Nanobody substitutions against a LexA repressor DNA-binding domain-containing protein

The target, from Bacillus sp. FJAT-26390: MDVIKRQDQILDFITSFISSNQHPPTVQQITDAVGLQSKSTTHGHLVRLKEKGILDWDYGDARTLRLVEDQVSE

The starting binder, a nanobody (VHH): QVQLVESGGGLVRTGGSLRLSCAASGSLSRYKLWKWYRQAPGLQREWIATILNNRYPLYASSVEGRFTGSRENEETVYLYLNNLEPEDTAVYYCEVRDSSTGESYWGQGTQVTVSS

The predicted pose of the binder on its target:
């Protein structure tokens, strides 16, 4: 499977989860939802999404996982 | 009620470029996932791009470096198709997913045909 398609699946899950629950999913919940075998693999994808500016979080605190919003132009 | 209207498809020669657009009307949540897909004759629909914000769209490997997605505003996204090849011939579809409801809305598709 294309690695980038896996990242899209993760993004779909995170977006839906936050919208429904008003808090981010855990790394384990993401891992289970997209069918990955380890949290380490999932974390690697999350890092790639952060590098792309799509996700962010505070170091060491998965509860701060969030979607990066565009600012409204003024 | 959200309606999507796709446009910009057409016939181009190998190496040509097109700009596809997808315009939504109606009320959508703040967080939208805009996606582009394509379906060539006899093949399954293929995901090619996701746009959440303008800075860093996510692309399938098959189109990375040639296609560029952008969000024009809250209701309109574009897909710039560059260096087109005959293998890019397909119907191109736009989907918008409203993250607050989980609802997906689809456009009718726009045909892109690349001649040799």
């Amino acid at each position: 499977m294309d690695v980038i398609k896996r990242q899209d699946q993760i993004l779909d899950f995170i977006t839906s989860f936050i919208s429904s629950n008003q808090h981010p999913p855990t790394v384990q919940q993401i891992t289970d939802a997209v069918g990955l075998q380890s949290k380490s693999t999932t974390h690697g994808h999350l890092v790639r999404l952060k590098e792309k500016g799509i996700l962010d979080w505070d170091y060491g605190d998965a509860r701060t996982l969030r979607l990066v919003e565009d600012q409204v132009s003024e | 009620q959200v309606q999507l209207v796709e446009s910009g498809g057409g016939l181009v020669r190998t190496g040509g470029s097109l700009r596809l657009s997808c315009a939504a009307s109606g009320s959508l949540s703040r967080y939208k996932l805009w996606k582009w897909y394509r379906q060539a004759p006899g093949l399954q629909r293929e995901w090619i791009a996701t746009i959440l914000n303008n800075r860093y769209p996510l692309y399938a490997s098959s189109v990375e470096g040639r296609f560029t997605g952008s969000r024009e505003n809250e209701e309109t996204v574009y897909l710039y198709l560059n260096n087109l090849e005959p293998e890019d011939t397909a119907v191109y579809y736009c989907e918008v997913r409203d993250s607050s409801t989980g609802e997906s809305y689809w456009g009718q598709g726009t045909q892109v045909t690349v001649s040799s």

The site includes a helical stretch of the target from Ile4 to Ser19, helical residues Leu49 and Lys52, and loop residues such as Gly53, Ile54 and Leu67 to Asp70. It mixes hydrophobic, polar and charged side chains.

All structures and outcomes here come from comparing computed predictions, and none is measured. Each trial modifies the incumbent, the best design so far, beginning with the starting binder, which has no reliably predicted placement on the target. Substitutions are always in the binder, which is numbered sequentially rather than by an antibody scheme.

Trial 1. Leu58Pro, in CDR2, ranks lower than the starting binder. Neither design docks convincingly, so contacts cannot explain the result, although proline does restrict the backbone and offers less hydrophobic reach than leucine.

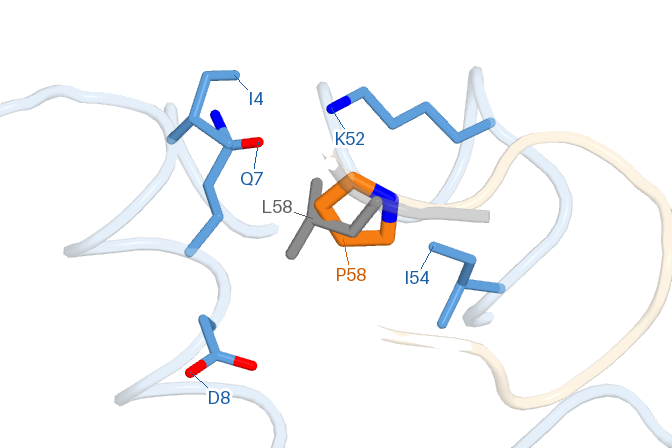
Leu58Pro with target Ile4, Asp8, Lys52 and Ile54; in close-ups the old side chain is gray, the new one orange and the target's residues blue. Throughout, dashed lines are the polar contacts of just the one model drawn; a bond that most other predictions lack is treated as absent in the text.

Trial 2. Lys35Ser in CDR1 and Ser99Asn in CDR3 together come out behind in the prediction. The pair removes a positive charge and slightly enlarges a polar side chain. The placement stays uncertain, and neither change can be singled out.

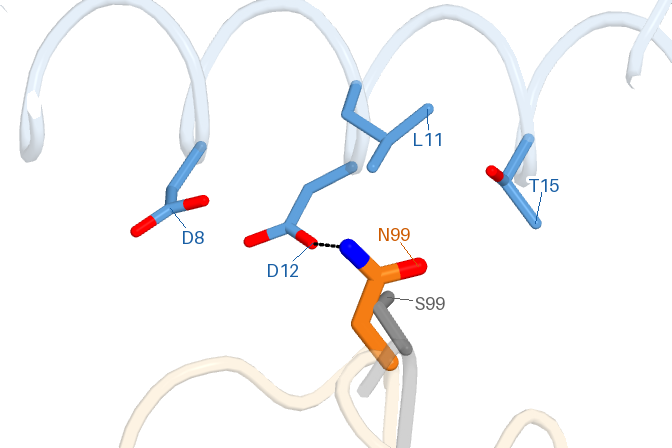
Ser99Asn in an overlay, with target Asp8, Leu11, Asp12 and Thr15.

Trial 3. With Leu52Gln and Tyr59Phe, both in CDR2, the design ranks lower. One position becomes polar and the other loses a hydroxyl, but there is no dependable interface to interpret.

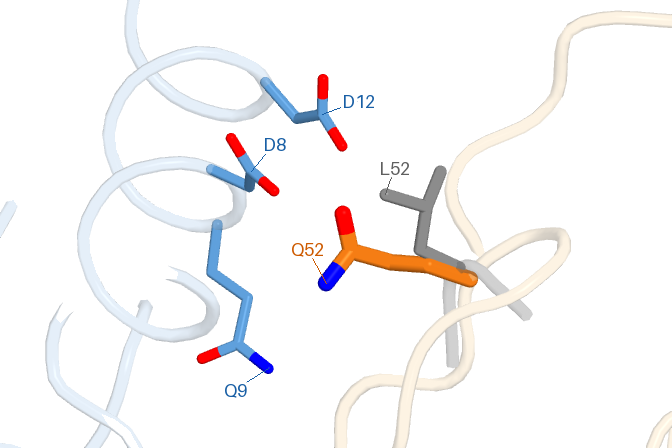
Leu52Gln in an overlay, with target Asp8, Gln9 and Asp12.

Trial 4. Leu52Pro, Asn53Thr and Tyr56Glu, all in CDR2, leave the variant behind the incumbent. Backbone freedom, shape and charge change at once, and the binding position remains unresolved, so the cause is unclear.

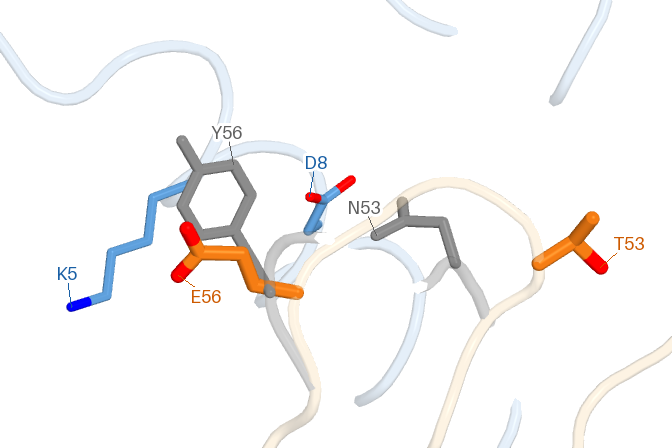
Tyr56Glu and Asn53Thr in an overlay, with target Lys5 and Asp8.

Trial 5. Asn54Phe with Tyr56Asp ranks lower. Moving the aromatic ring along CDR2 and adding an acid yields no trustworthy contacts, and the starting binder remains the incumbent.

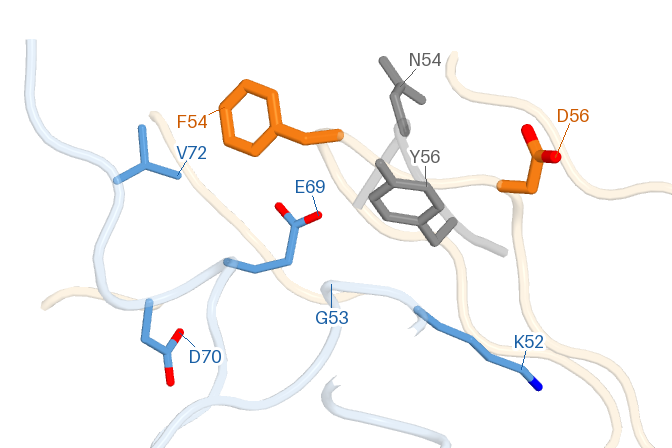
Asn54Phe and Tyr56Asp with target Lys52, Gly53, Glu69 and Asp70.

Trial 6. Ser99Tyr, in CDR3, comes out ahead in the prediction. The binder now has a well-defined position, with Tyr99 resting against target Thr15 and Leu67 and hydrogen bonding to target Glu69. The ring probably supplies a contact surface that serine is too small to offer. This design becomes the incumbent.

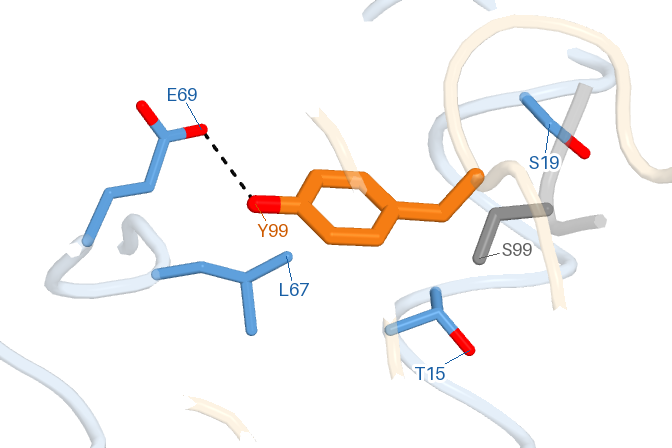
Ser99Tyr with target Thr15, Ser19, Leu67 and Glu69.

Trial 7. Leu58Phe in CDR2 and Arg97Phe in CDR3 lower the ranking. In the incumbent, Leu58 nestles among target Ile4, Asp8, Leu49, Lys52 and Ile54. Binder Arg97 forms a salt bridge with target Asp12 and hydrogen bonds to its backbone and to Thr15 and Ser16. The variant no longer docks reliably. A ring may crowd the space at 58, and it cannot replace the charge pairing at 97.

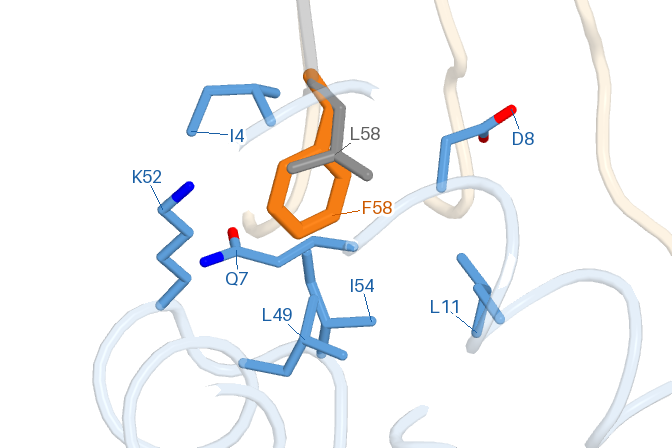
Leu58Phe in an overlay, with target Ile4, Leu11, Leu49, Lys52 and Ile54.

Trial 8. Thr50His and Tyr59Ser in CDR2, with Arg97Tyr, fall far behind, and the placement becomes uncertain. Binder Thr50 hydrogen bonds to target Asp8 in the incumbent, while Tyr59 only grazes target Ile4. Losing the salt bridge from position 97 is a plausible cause shared with trial 7, though neither trial isolates it.

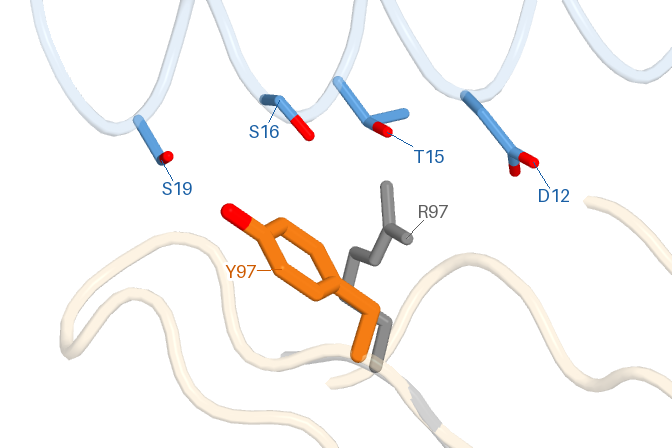
Arg97Tyr in an overlay, with target Asp12, Thr15, Ser16 and Ser19.

Trial 9. Tyr56Asn in CDR2 and Thr101His in CDR3 rank far higher, and both are carried forward. Asn56 keeps the tyrosine's contact with target Lys52 and adds a hydrogen bond to its backbone, which a short amide is well shaped to reach. Thr101 only brushes target Ser19, and His101 has no lasting contact.

The wider interface also shifts. Binder Tyr31 leaves target Glu69 for Ile18 and Ser19, and binder Leu33 meets target Asp12. Binder Asn53 loses its bond to the target Gly53 backbone, and Tyr99 leaves target Leu67. The gain may reflect this reseating as much as either side chain.

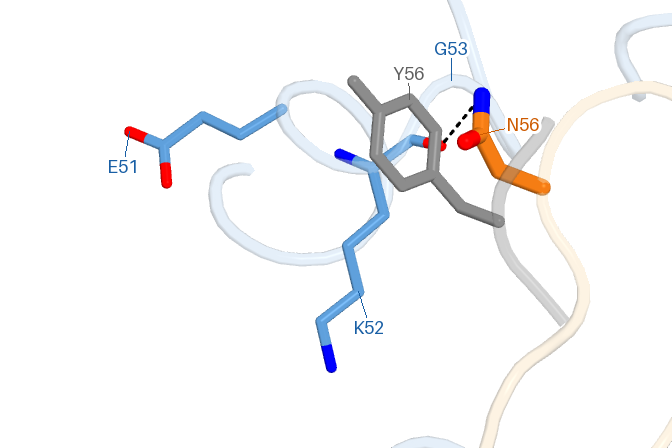
Tyr56Asn with target Glu51, Lys52 and Gly53.

Trial 10. Asn53Val with Tyr99Arg comes out far behind in the prediction. In the incumbent, binder Asn53 hydrogen bonds to the target Val68 backbone and touches Glu69. Tyr99 now lies along target Asp12, Thr15 and Ser16, hydrogen bonding to Asp12. The variant has no settled position, perhaps because valine lacks the bonding amide and arginine lacks the aromatic ring.

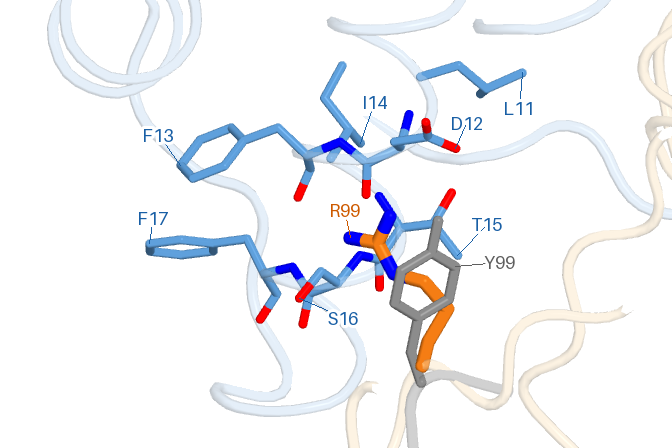
Tyr99Arg in an overlay, with target Leu11 through Phe17.

Trial 11. Tyr59Phe with Tyr99Arg ranks far lower, again without reliable docking. Binder Tyr59 scarcely reaches target Ile4, so suspicion falls on the arginine common to this trial and trial 10. A positive charge near target Asp12 seems a poor substitute for a ring against the helix.

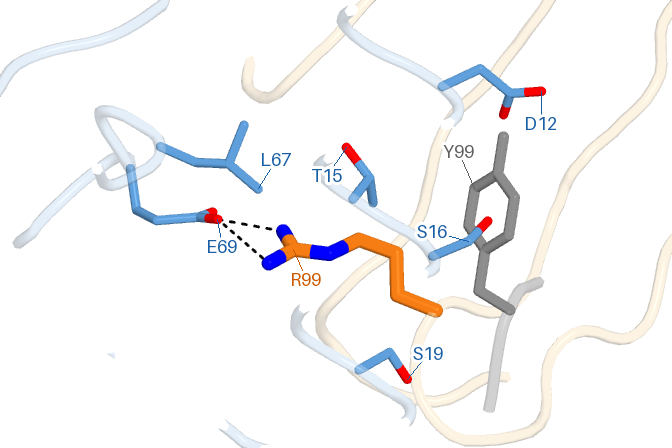
Tyr99Arg with target Asp12, Thr15, Ser16 and Ser19.

Trial 12. Asn54Ser in CDR2, with Arg97Lys and Ser100Ala in CDR3, ranks higher and gives the new incumbent. Ser54 keeps the backbone hydrogen bond to target Asp70 and adds one from its hydroxyl, while binder framework Arg71 gains a salt bridge to the same acid. Lys97 preserves the salt bridge with target Asp12. Ala100 gives up a side-chain hydrogen bond to target Ser19 but retains the backbone one. Better engagement of Asp70 is a plausible explanation, though the substitutions are not tested separately.

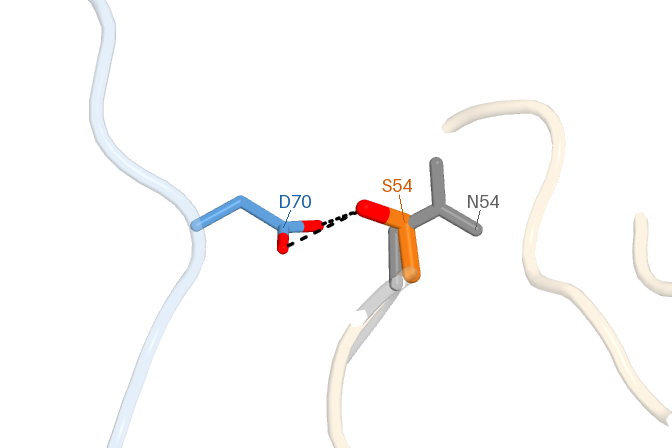
Asn54Ser with target Asp70.

Trial 13. Leu58Ile puts the design behind the incumbent. Isoleucine keeps target Leu49 and Ile54 and picks up Leu11, but loses leucine's contacts with Ile4, Gln7, Asp8 and Lys52. Binder Ser61 also loses its backbone hydrogen bond to target Asp2. The two side chains are isomers, so shape appears to matter here: branching next to the backbone seems to fill this space less well.

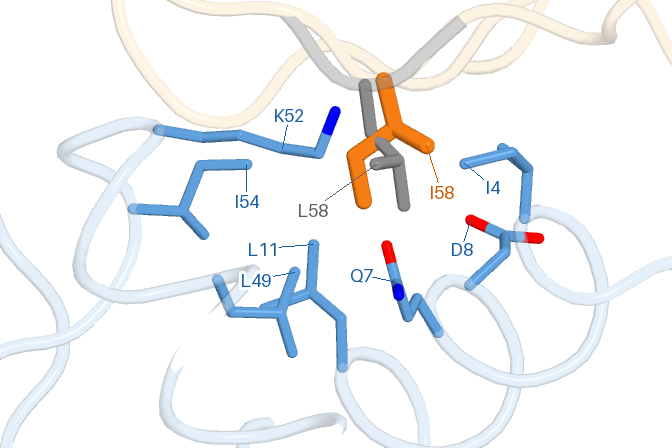
Leu58Ile with target Ile4, Gln7, Asp8, Leu11, Leu49, Lys52 and Ile54.

Trial 14. Asn56Tyr and Tyr99Ser, both returns to the starting residue, rank far lower. Tyr56 touches target Lys52 and Gly53 just as Asn56 does, so its contacts explain little. Ser99 still meets target Thr15 and Ser16 but loses both the packing and the hydrogen bond at Asp12. Binder Lys97 gains packing against that aspartate, while Ser61 loses its bond to target Asp2. The result fits a need for a ring at 99, although position 56 may contribute.

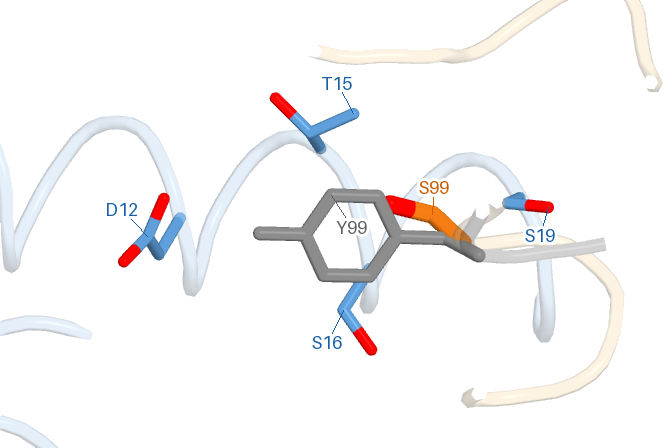
Tyr99Ser with target Asp12, Thr15, Ser16 and Ser19.

Trial 15. Leu52Pro, Asn56Lys and Leu58Ile come out far behind in the prediction, with no dependable placement. The incumbent's Leu52 leans on target Leu67, and proline may distort CDR2 there. Lys56 would bring a like charge close to target Lys52, and Ile58 is already unfavorable alone. Any of these could contribute.

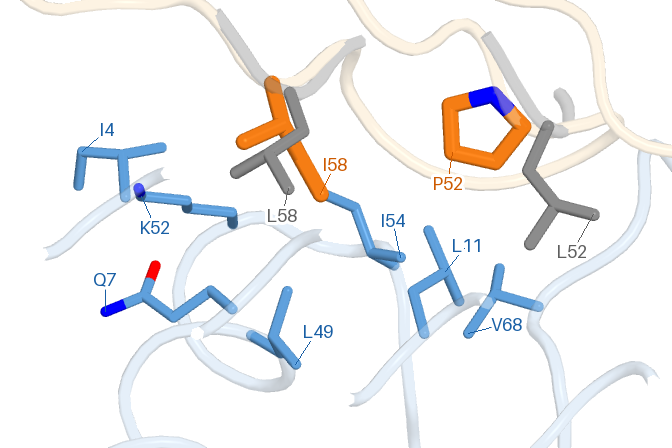
Leu58Ile and Leu52Pro in an overlay, with target Ile4, Leu11, Leu49, Ile54 and Val68.

Trial 16. For Thr50Asn with Asn56Trp, the ranking is far lower and the docking uncertain. Asn50 may not reproduce threonine's hydrogen bond to target Asp8, and tryptophan may be too bulky beside target Lys52 and Gly53.

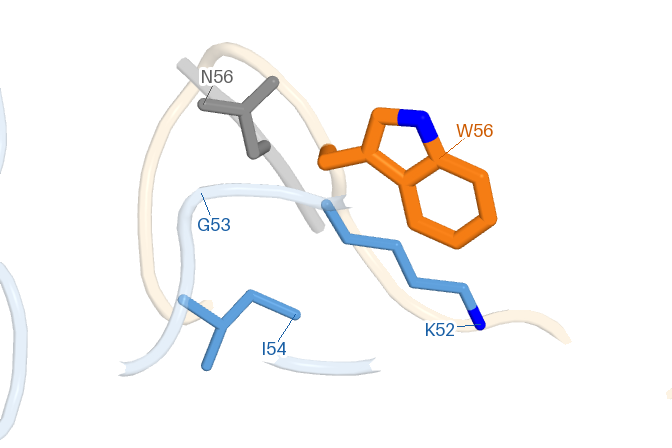
Asn56Trp with target Lys52, Gly53 and Ile54.

Trial 17. Tyr31Thr and Leu33Asn in CDR1, with Ser54Pro, rank lower. Tyr31 covers target Ile18 and Ser19, whereas threonine just skims Ser19. Leu33 covers target Leu11, Asp12 and Thr15, whereas asparagine hardly reaches Asp12. Pro54 touches target Asp70 but has neither the backbone NH nor the hydroxyl to bond with it.

Elsewhere, the salt bridges from binder Arg30 to target Glu69 and from binder Lys35 to target Asp12 disappear, as does the bond from Ala100 to target Ser19. New packing of binder Leu52 on target Leu11 and of Lys97 on target Asp12 apparently does not compensate.

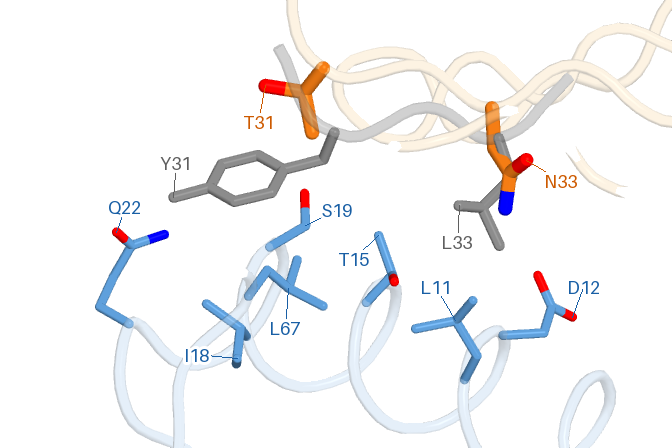
Tyr31Thr and Leu33Asn with target Leu11, Asp12, Thr15, Ile18 and Ser19.

Trial 18. Tyr59Leu with Tyr99Phe comes out ahead in the prediction, and both are kept. Leu59, like the tyrosine, only grazes target Ile4. Phe99 loses the hydrogen bond to target Asp12 but still lies against Asp12, Thr15 and Ser16, suggesting that the ring matters more than the hydroxyl. Binder Tyr31 gains a hydrogen bond to target Gln22, binder Leu52 reaches target Ile54, and Asn56 bonds to the target Gly53 backbone. These adjustments may account for the gain.

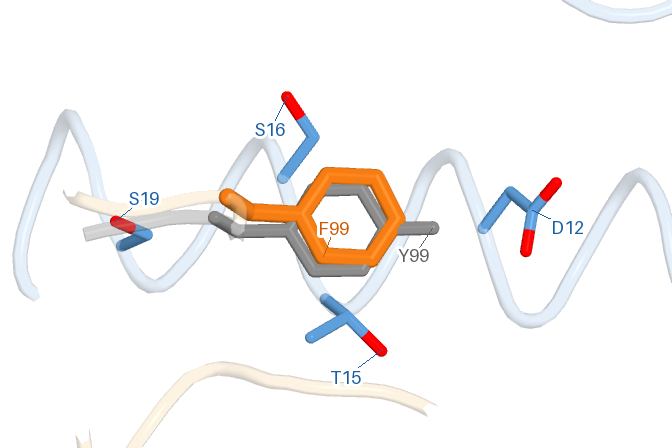
Tyr99Phe with target Asp12, Thr15, Ser16 and Ser19.

The trial 18 design is the best overall. It has a confidently predicted interface and ranks far higher than the start, from which it differs by Asn54Ser, Tyr56Asn, Tyr59Leu, Arg97Lys, Ser99Phe, Ser100Ala and Thr101His.

Its sequence: QVQLVESGGGLVRTGGSLRLSCAASGSLSRYKLWKWYRQAPGLQREWIATILNSRNPLLASSVEGRFTGSRENEETVYLYLNNLEPEDTAVYYCEVKDFAHGESYWGQGTQVTVSS

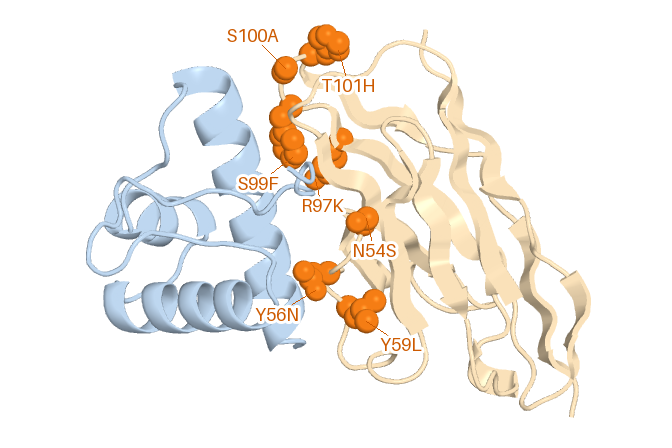
The whole final complex, with the target pale blue, the binder pale orange and side chains that differ from the start as orange spheres.

Against this target, the predictions favor covering the first helix with large side chains: an aromatic ring at binder position 99, Leu33 and Tyr31, with framework Trp47 against target Ile4, Lys5 and Asp8. They favor leucine at binder position 58, among target Ile4, Leu11, Leu49 and Ile54, with binder Leu52 nearby on target Ile54 and Leu67.

The favored designs also match the target's acids with positive charges: binder Lys35 for Asp8 and Asp12, lysine or arginine at 97 for Asp12, Arg30 for Glu69 and Arg71 for Asp70. Small polar residues at binder positions 50, 53, 54 and 56 supply hydrogen bonds to target Asp8, the Val68 backbone, Asp70 and the Gly53 backbone, respectively. Positions 59 and 101 make little direct contact.

The predictions disfavor isoleucine or proline at binder position 58, each tested alone. On the weaker evidence of combined substitutions, they also disfavor arginine or serine in place of the ring at 99, aromatics at 97, bulky or charged residues at 56, proline at 52 or 54, and small polar residues at 31 and 33.